# Mutating a minibinder against a SnoaL-like protein

The target is a SnoaL-like domain-containing protein from Actinomycetes: MDISSSHRAIENLIAAYAVHVDSGDFGAVGALLADALFVGSGAPVRGREAVEAMFQDTLITYDDGTPRTKHVTTSTVIDIAADSTHATARSYFTVLQALPDLPLQPIAAGRYQDRFEYRGQRWHFTERHVHVDLVGNMTHHLRN

The starting binder has 74 residues: GSRRPPSPGAVMIGIVLDALERQLLARHGPEAQREIERLIAEAKELAALAPKDEAARKRFREVFDRLYPFLYDR

Predicted structure:
């Protein structure tokens, strides 16, 4: 477990979130954040089942089982603590969406502030804080 | 397994509504601002209701759709 391998593992965790959400695999998102605090507006969400339900109840999924989005994560800064057991990351995200009657467009952009812990020989999310800074047409992404 | 927690929609929908409100209020004058604030408050209230409340879900969509044109109108 060297610093380079830890950076790669944390990068993969960050990437996995986007892949799972865009695949409509909200069970996988729940598993990824099972030990983490998901922070947005109001009370935070904790636990595998609670996180899965949050995505299922909030996001529109289409005939292919996906939200028809691409979450693009960029400008990632990872800081691994000197003890090599704690880490933080900061990144930007942009959500792109396209539908049959809606050309490709950005629908939201913002920031992630993430915390990680090394336990059981693996890195895990312990927190993901989502900040939405810029909003476009979200009417085809949020149910209700 | 554990029981499903309280309405999670407020977490994600709330951060979107907060950002949308900031963007819209910056672009519009007092009359539109009152309508925007009213629609945002209603959307937040509807988002906090149980996911199985179909009337609330339908009304949320109507309210959220009414907010969208303000991104383009002045």
């Amino acid at each position: 477990m060297d610093i380079s391998s830890s950076h790669r593992a944390i990068e993969n965790l960050i990437a996995a979130y986007a892949v799972h959400v865009d695949s409509g695999d909200f069970g996988a998102v729940g598993a990824l954040l099972a030990d983490a605090l998901f922070v947005g507006s109001g009370a935070p969400v904790r636990g595998r089942e609670a996180v899965e339900a949050m995505f299922q109840d909030t996001l529109i999924t289409y005939d292919d089982g996906t939200p028809r989005t691409k979450h693009v994560t960029t400008s990632t800064v990872i800081d691994i603590a000197a003890d090599s057991t704690h880490a933080t990351a900061r990144s930007y995200f942009t959500v792109l969406q396209a539908l049959p009657d809606l050309p490709l467009q950005p629908i939201a952009a913002g920031r992630y502030q993430d915390r990680f812990e090394y336990r059981g020989q693996r890195w895990h999310f312990t927190e993901r804080h989502v900040h939405v800074d810029l909003v476009g047409n979200m009417t085809h992404h949020l149910r209700n | 397994g554990s029981r499903r927690p309280p309405s999670p929609g407020a977490v994600m929908i709330g951060i979107v509504l907060d950002a949308l409100e900031r963007q819209l209020l910056a672009r519009h004058g007092p009359e539109a601002q009152r309508e925007i604030e009213r629609l945002i408050a209603e959307a937040k209230e509807l988002a906090a209701l149980a996911p199985k409340d179909e009337a609330a879900r339908k009304r949320f969509r109507e309210v959220f759709d009414r907010l969208y044109p303000f991104l383009y109108d002045r």

The site includes a hydrophobic patch around target F38, M54 and F55, a strand carrying V130, V132 and V135, and a loop from G136 to N144. The binder's helix 1 lies across the patch and strand, while its helix 3 meets the loop.

All structures and binding effects here are computed, not measured, and may be mistaken. Each design is compared with the baseline, the best binder so far.

## Design 1: V11W

Problem: Is the V11W variant worth pursuing for binding?

Solution: No, it is predicted to bind worse. In helix 1, V11 nestles against target F38, G40, V45 and M54 and shares a backbone hydrogen bond with S41. Tryptophan reaches target V39, G42 and V130 but loses V45 and that bond, suggesting that its bulk disturbs a close backbone fit.

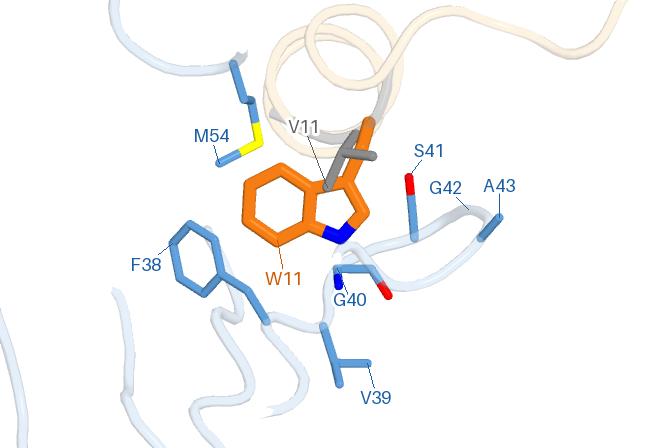
V11W near target F38, S41 and M54, with the old side chain gray, the new one orange and target residues blue. In every panel, a dashed line is a polar contact in that particular model; the text goes by what most predictions agree on, which may be fewer bonds.

## Design 2: A10V, A19S, Q23M

Problem: Imagine the baseline with only A10V, A19S and Q23M changed. How would its affinity compare?

Solution: Predicted affinity is far lower. All three lie in helix 1: A10 has no lasting contact, A19 touches target V132, and Q23 hydrogen-bonds to the backbone of target V135. Methionine cannot make that side-chain bond, and serine puts a hydroxyl beside a nonpolar residue. Either could hurt, but the variant has no reliable pose to inspect.

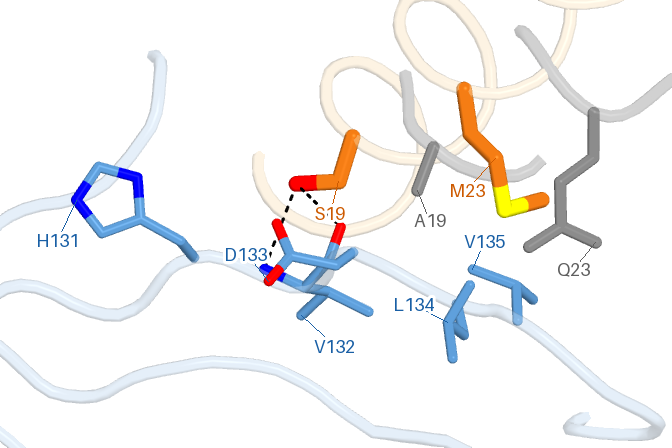
A19S and Q23M beside the target stretch from H131 to V135.

## Design 3: V11T, F64L, L71F

Problem: Do V11T, F64L and L71F give better affinity than the baseline has?

Solution: No, predicted affinity is much poorer, and the binder cannot be placed with confidence. Threonine adds polarity to V11's hydrophobic surroundings. In helix 3, leucine shrinks the side chain facing target M138, T139 and L142, while phenylalanine enlarges the one facing G136. Their effects cannot be separated.

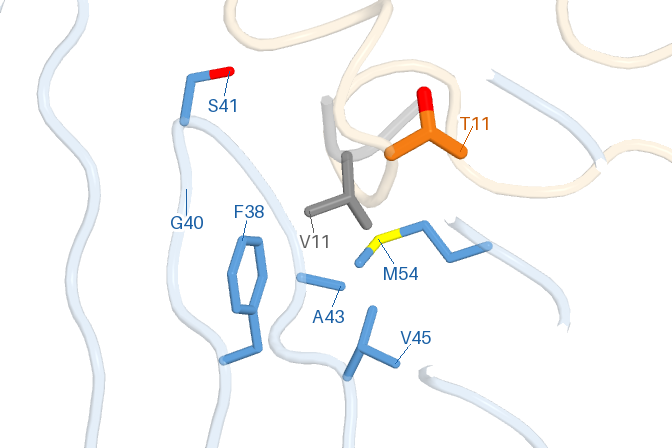
V11T among target F38, G40, V45 and M54.

## Design 4: G1H, V16M, R61H

Problem: Judge the G1H, V16M, R61H variant: does binding drop, climb or hold steady?

Solution: Predicted binding drops sharply. In the baseline, terminal G1 has no stable partner, V16 in helix 1 rests on target M138 and L142, and R61 in helix 3 shares a backbone hydrogen bond with target N144. The two interface mutations are the likelier causes, though no dependable pose emerges to confirm this.

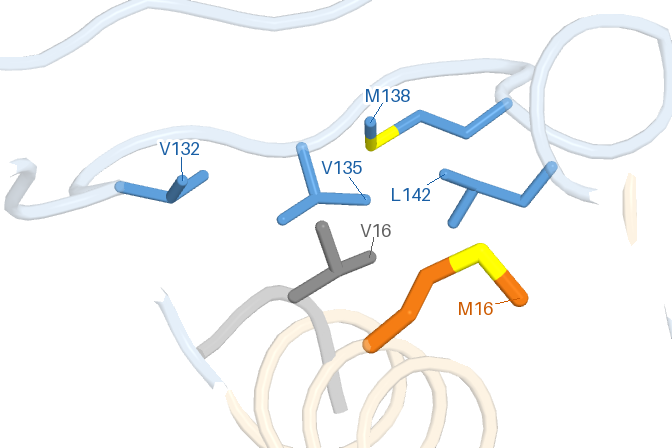
V16M with target V132, V135, M138 and L142.

## Design 5: A19K, F64Y, Y68L

Problem: How does predicted affinity change with A19K, F64Y and Y68L?

Solution: Predicted affinity falls. K19 and Y64 gain hydrogen bonds to the target backbone at V132 and G136, respectively, while L68 in helix 3 keeps target N137 but loses T139. The whole binder shifts, and V11 leaves target F38, G40 and V45. The new bonds apparently fail to repay the lost packing.

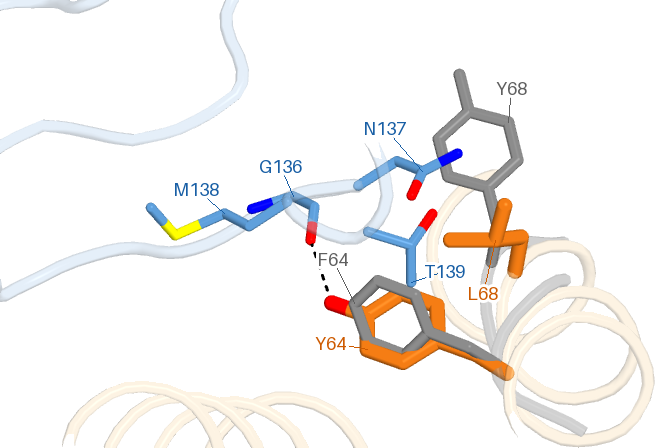
F64Y and Y68L beside target G136 to T139, with the old binder laid onto the new pose.

## Design 6: R61K

Problem: Would ordering R61K give me a better binder than I have now?

Solution: No, a worse binder is predicted. Lysine keeps the positive charge and touches target N144, but the backbone hydrogen bond to that residue disappears. Charge alone seems insufficient here. The starting binder remains the baseline.

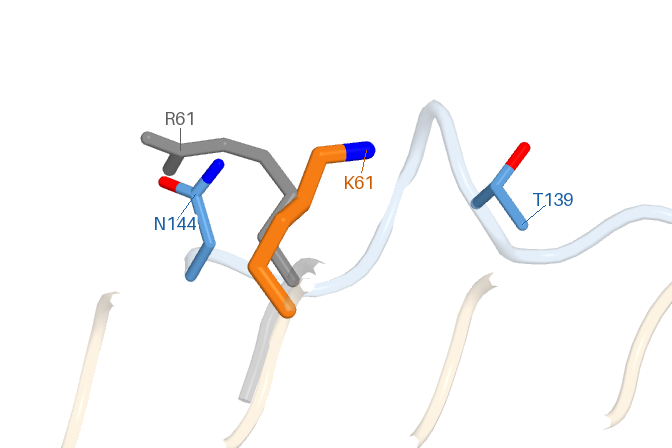
R61K near target T139 and N144.

## Design 7: I15M, V16Y

Problem: Is the variant with I15M and V16Y worth pursuing for binding?

Solution: Yes, it is predicted to bind better. In helix 1, M15 keeps isoleucine's contacts with target G40, V130 and V132, giving up S41. Y16 retains target M138 and L142 and adds V132, so its ring may fill space that valine leaves empty. Neither mutation is tested alone, and both join the baseline.

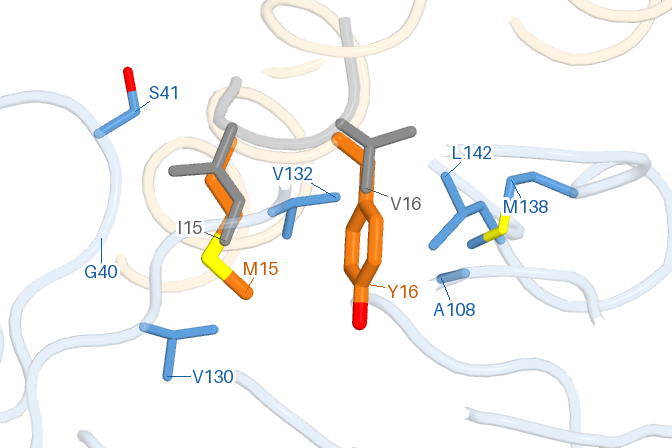
I15M and V16Y with target G40, V130, V132, M138 and L142.

## Design 8: I13N

Problem: Imagine a binder that differs from the baseline only by I13N. How would its affinity compare?

Solution: Expect much lower affinity. I13, in helix 1, leans on target T58 and N144, whereas the variant finds no trustworthy pose. Asparagine is polar and a poor helix former, so it may unsettle the main binding helix.

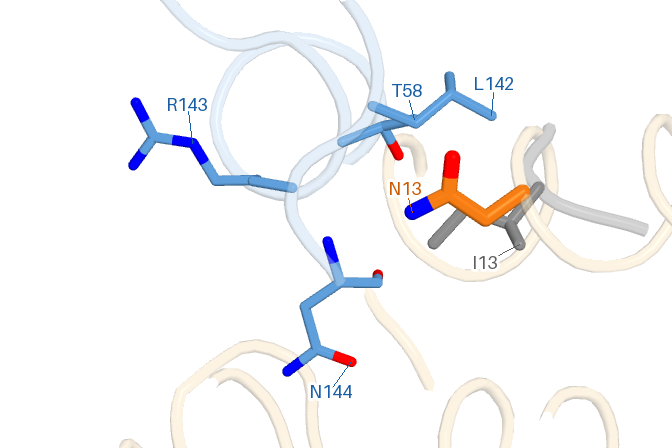
I13N near target T58 and N144, with the variant laid onto the earlier design's pose.

## Design 9: M12L, A50D, K52A

Problem: Do M12L, A50D and K52A give this binder better affinity than the baseline?

Solution: Yes, predicted affinity is better. L12, in helix 1, preserves methionine's contacts with target M54, F55, T58 and L59 and adds F38. Branched leucine plausibly fits this hydrophobic patch more snugly. Binder loop positions 50 and 52 make no lasting contact before or after, but their charge changes could contribute. All three carry forward.

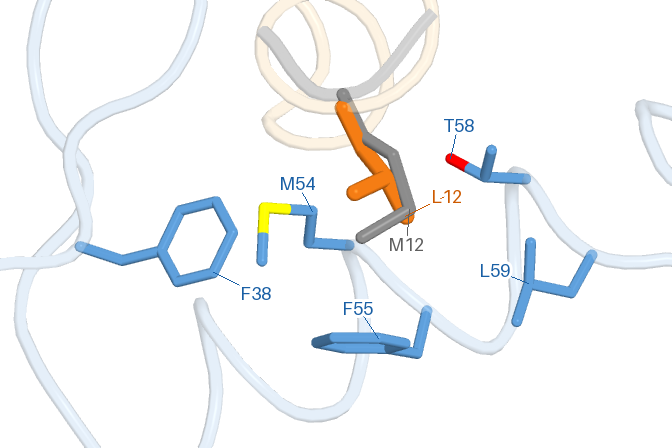
M12L among target F38, M54, F55, T58 and L59.

## Design 10: D18P

Problem: Judge the D18P variant: which way does binding go, if it moves at all?

Solution: Predicted binding drops steeply. D18 hydrogen-bonds to target S41, and proline loses that link. Binder R22 also loses its bond to target V132, and L12 its contact with target L59. Proline lacks the backbone hydrogen that a helix needs, so it probably distorts helix 1.

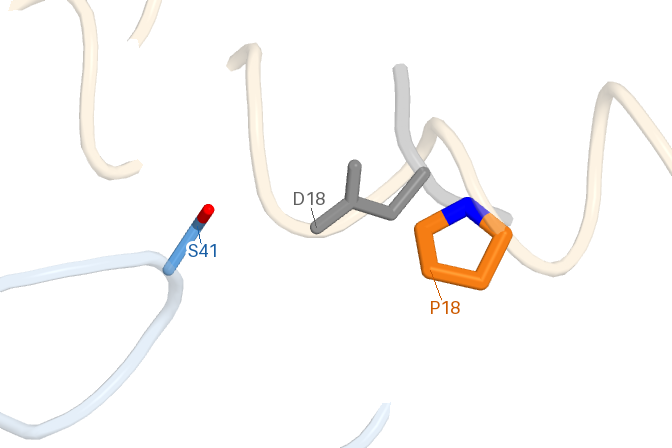
D18P beside target S41.

## Design 11: R61Q

Problem: What change in predicted affinity results from R61Q?

Solution: Predicted affinity falls. In the current baseline, R61 hydrogen-bonds to the target backbone at T139, L142 and R143. Glutamine only grazes target T139 and L142. Together with R61K, this suggests that the loop suits arginine's long reach and multiple hydrogen-bond donors.

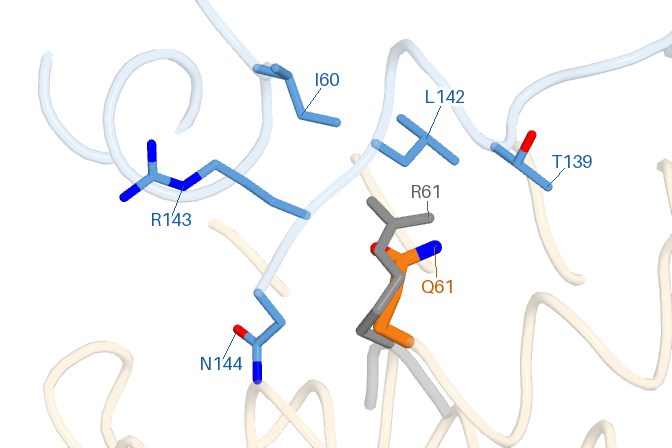
R61Q with target T139, L142, R143 and N144.

## Design 12: I13A, L49A, F64L

Problem: Would ordering I13A, L49A and F64L together give me a better binder?

Solution: Yes, a better binder is predicted. A13 just brushes target T58, where isoleucine meets both T58 and R143, and binder loop position 49 stays out of contact. L64 keeps target L142 but loses M138 and T139, while binder F60 gains target L142. These mostly reduced contacts do not explain the gain. All three mutations enter the baseline.

Alanine favors helices, which may be why it is tolerated where asparagine is not. F64L also appears in design 3, so a group's outcome need not apply to each member.

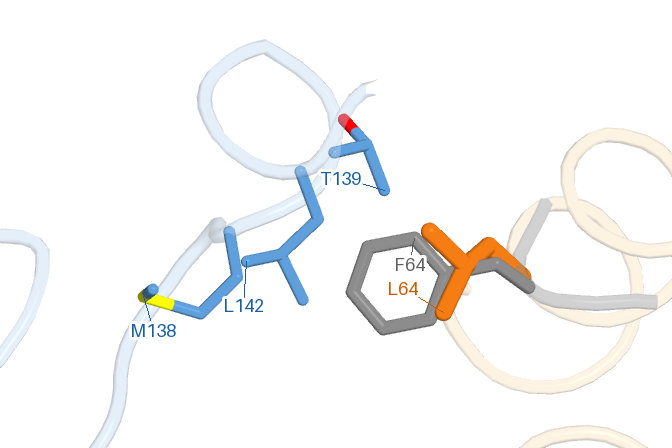
F64L beside target M138, T139 and L142.

## Design 13: P69E

Problem: Is P69E worth pursuing for binding?

Solution: Yes, modelled binding improves. Neither residue at this helix 3 position contacts the target steadily. Neighboring Y68, however, trades a hydrogen bond to target N137 for bonds to the backbone of G136 and M138, and settles against M138. Removing proline may let the helix present Y68 better, though the added charge could matter too. P69E is kept.

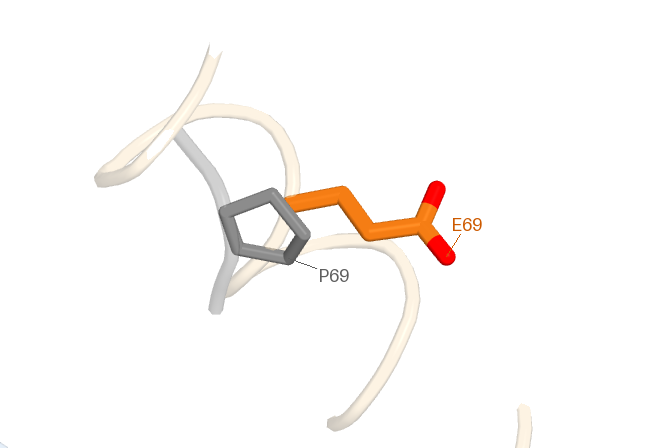
P69E, with no target residue close enough to be drawn.

## Design 14: L64W

Problem: Imagine changing the baseline only by L64W. How would its affinity compare?

Solution: Computed affinity is far lower. L64 now touches target T139 and L142, and tryptophan adds M138. Meanwhile, R61 loses its bond to target L142, and Y68 stops resting on target M138. The large ring seems to gain its contact at its neighbors' expense.

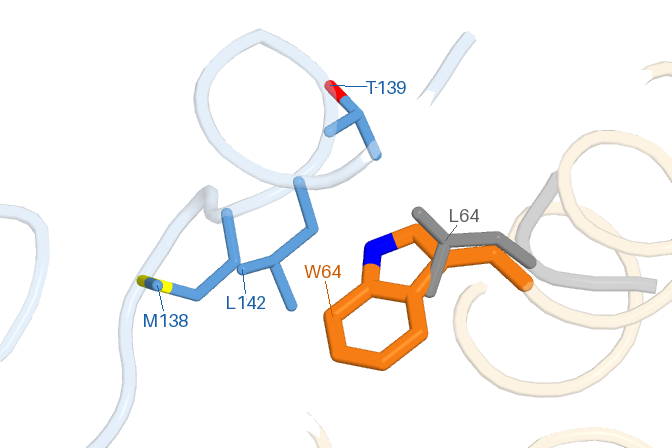
L64W with target M138, T139 and L142.

## Design 15: G9A, M15I, Y16I

Problem: Do G9A, M15I and Y16I give better affinity than the baseline has?

Solution: No, predicted affinity is far poorer. In helix 1, A9 keeps glycine's backbone bond to target T58 and adds contact with D57. I15 exchanges target F38 for S41, I16 loses target A108 and V132, and L12 also parts from target F38. Thinner hydrophobic packing is a plausible cause, although G9A may share the blame.

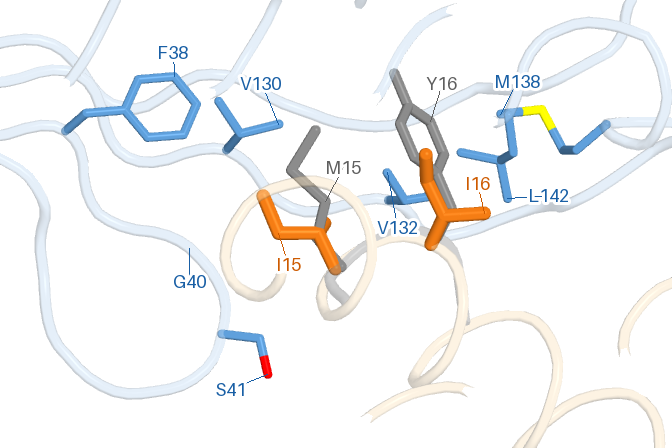
M15I and Y16I with target F38, S41, V132, M138 and L142.

## Design 16: Y16V, A19G, Y72E

Problem: Judge the Y16V, A19G, Y72E variant: does binding climb, hold or drop?

Solution: Predicted binding drops, so the baseline stands. V16 falls short of target A108 and V132, and G19 only skims target V132 and V135, where alanine sits closely. In the binder's tail, E72 loses tyrosine's faint contact with target N137. Lost packing and glycine's flexibility may both contribute.

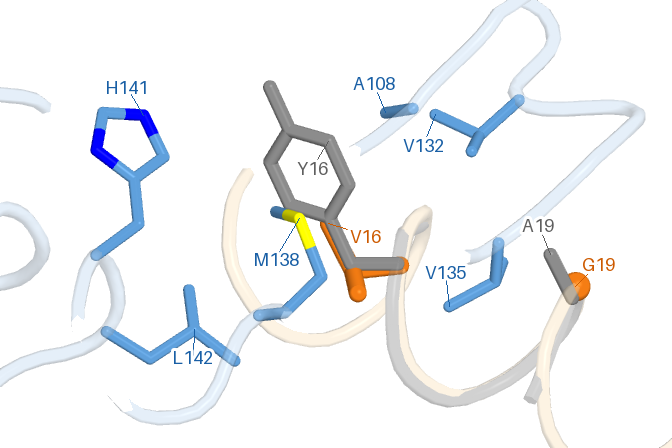
Y16V and A19G near target A108, V132, V135, M138 and L142.

## What this target wants

The best binder is design 13, predicted to bind far better than the start, with a confidently modelled interface. It carries M12L, I13A, I15M, V16Y, L49A, A50D, K52A, F64L and P69E.

Its sequence is: GSRRPPSPGAVLAGMYLDALERQLLARHGPEAQREIERLIAEAKELAAADPADEAARKRFREVLDRLYEFLYDR

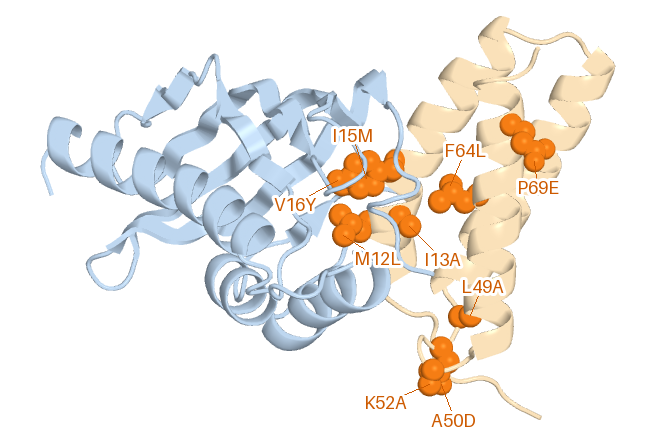
The final complex, with the target pale blue, the binder pale orange and side chains that differ from the start as orange spheres.

The predictions favor a closely fitted hydrophobic face on helix 1: compact V11 and branched L12 against target F38 and M54, flexible M15 spanning target F38 to V132, aromatic Y16 reaching target A108, and small A19 beside target V135. Polar D18, R22 and Q23 border this face with hydrogen bonds. Several of these preferences come from grouped mutations and remain tentative.

On helix 3, they favor R61 and Y68 bonding to the backbone of the target loop, a moderately sized leucine between them at 64, and glutamate over proline at 69. They disfavor tryptophan at binder positions 11 and 64, lysine or glutamine at 61, and poor helix formers such as asparagine at 13 or proline at 18.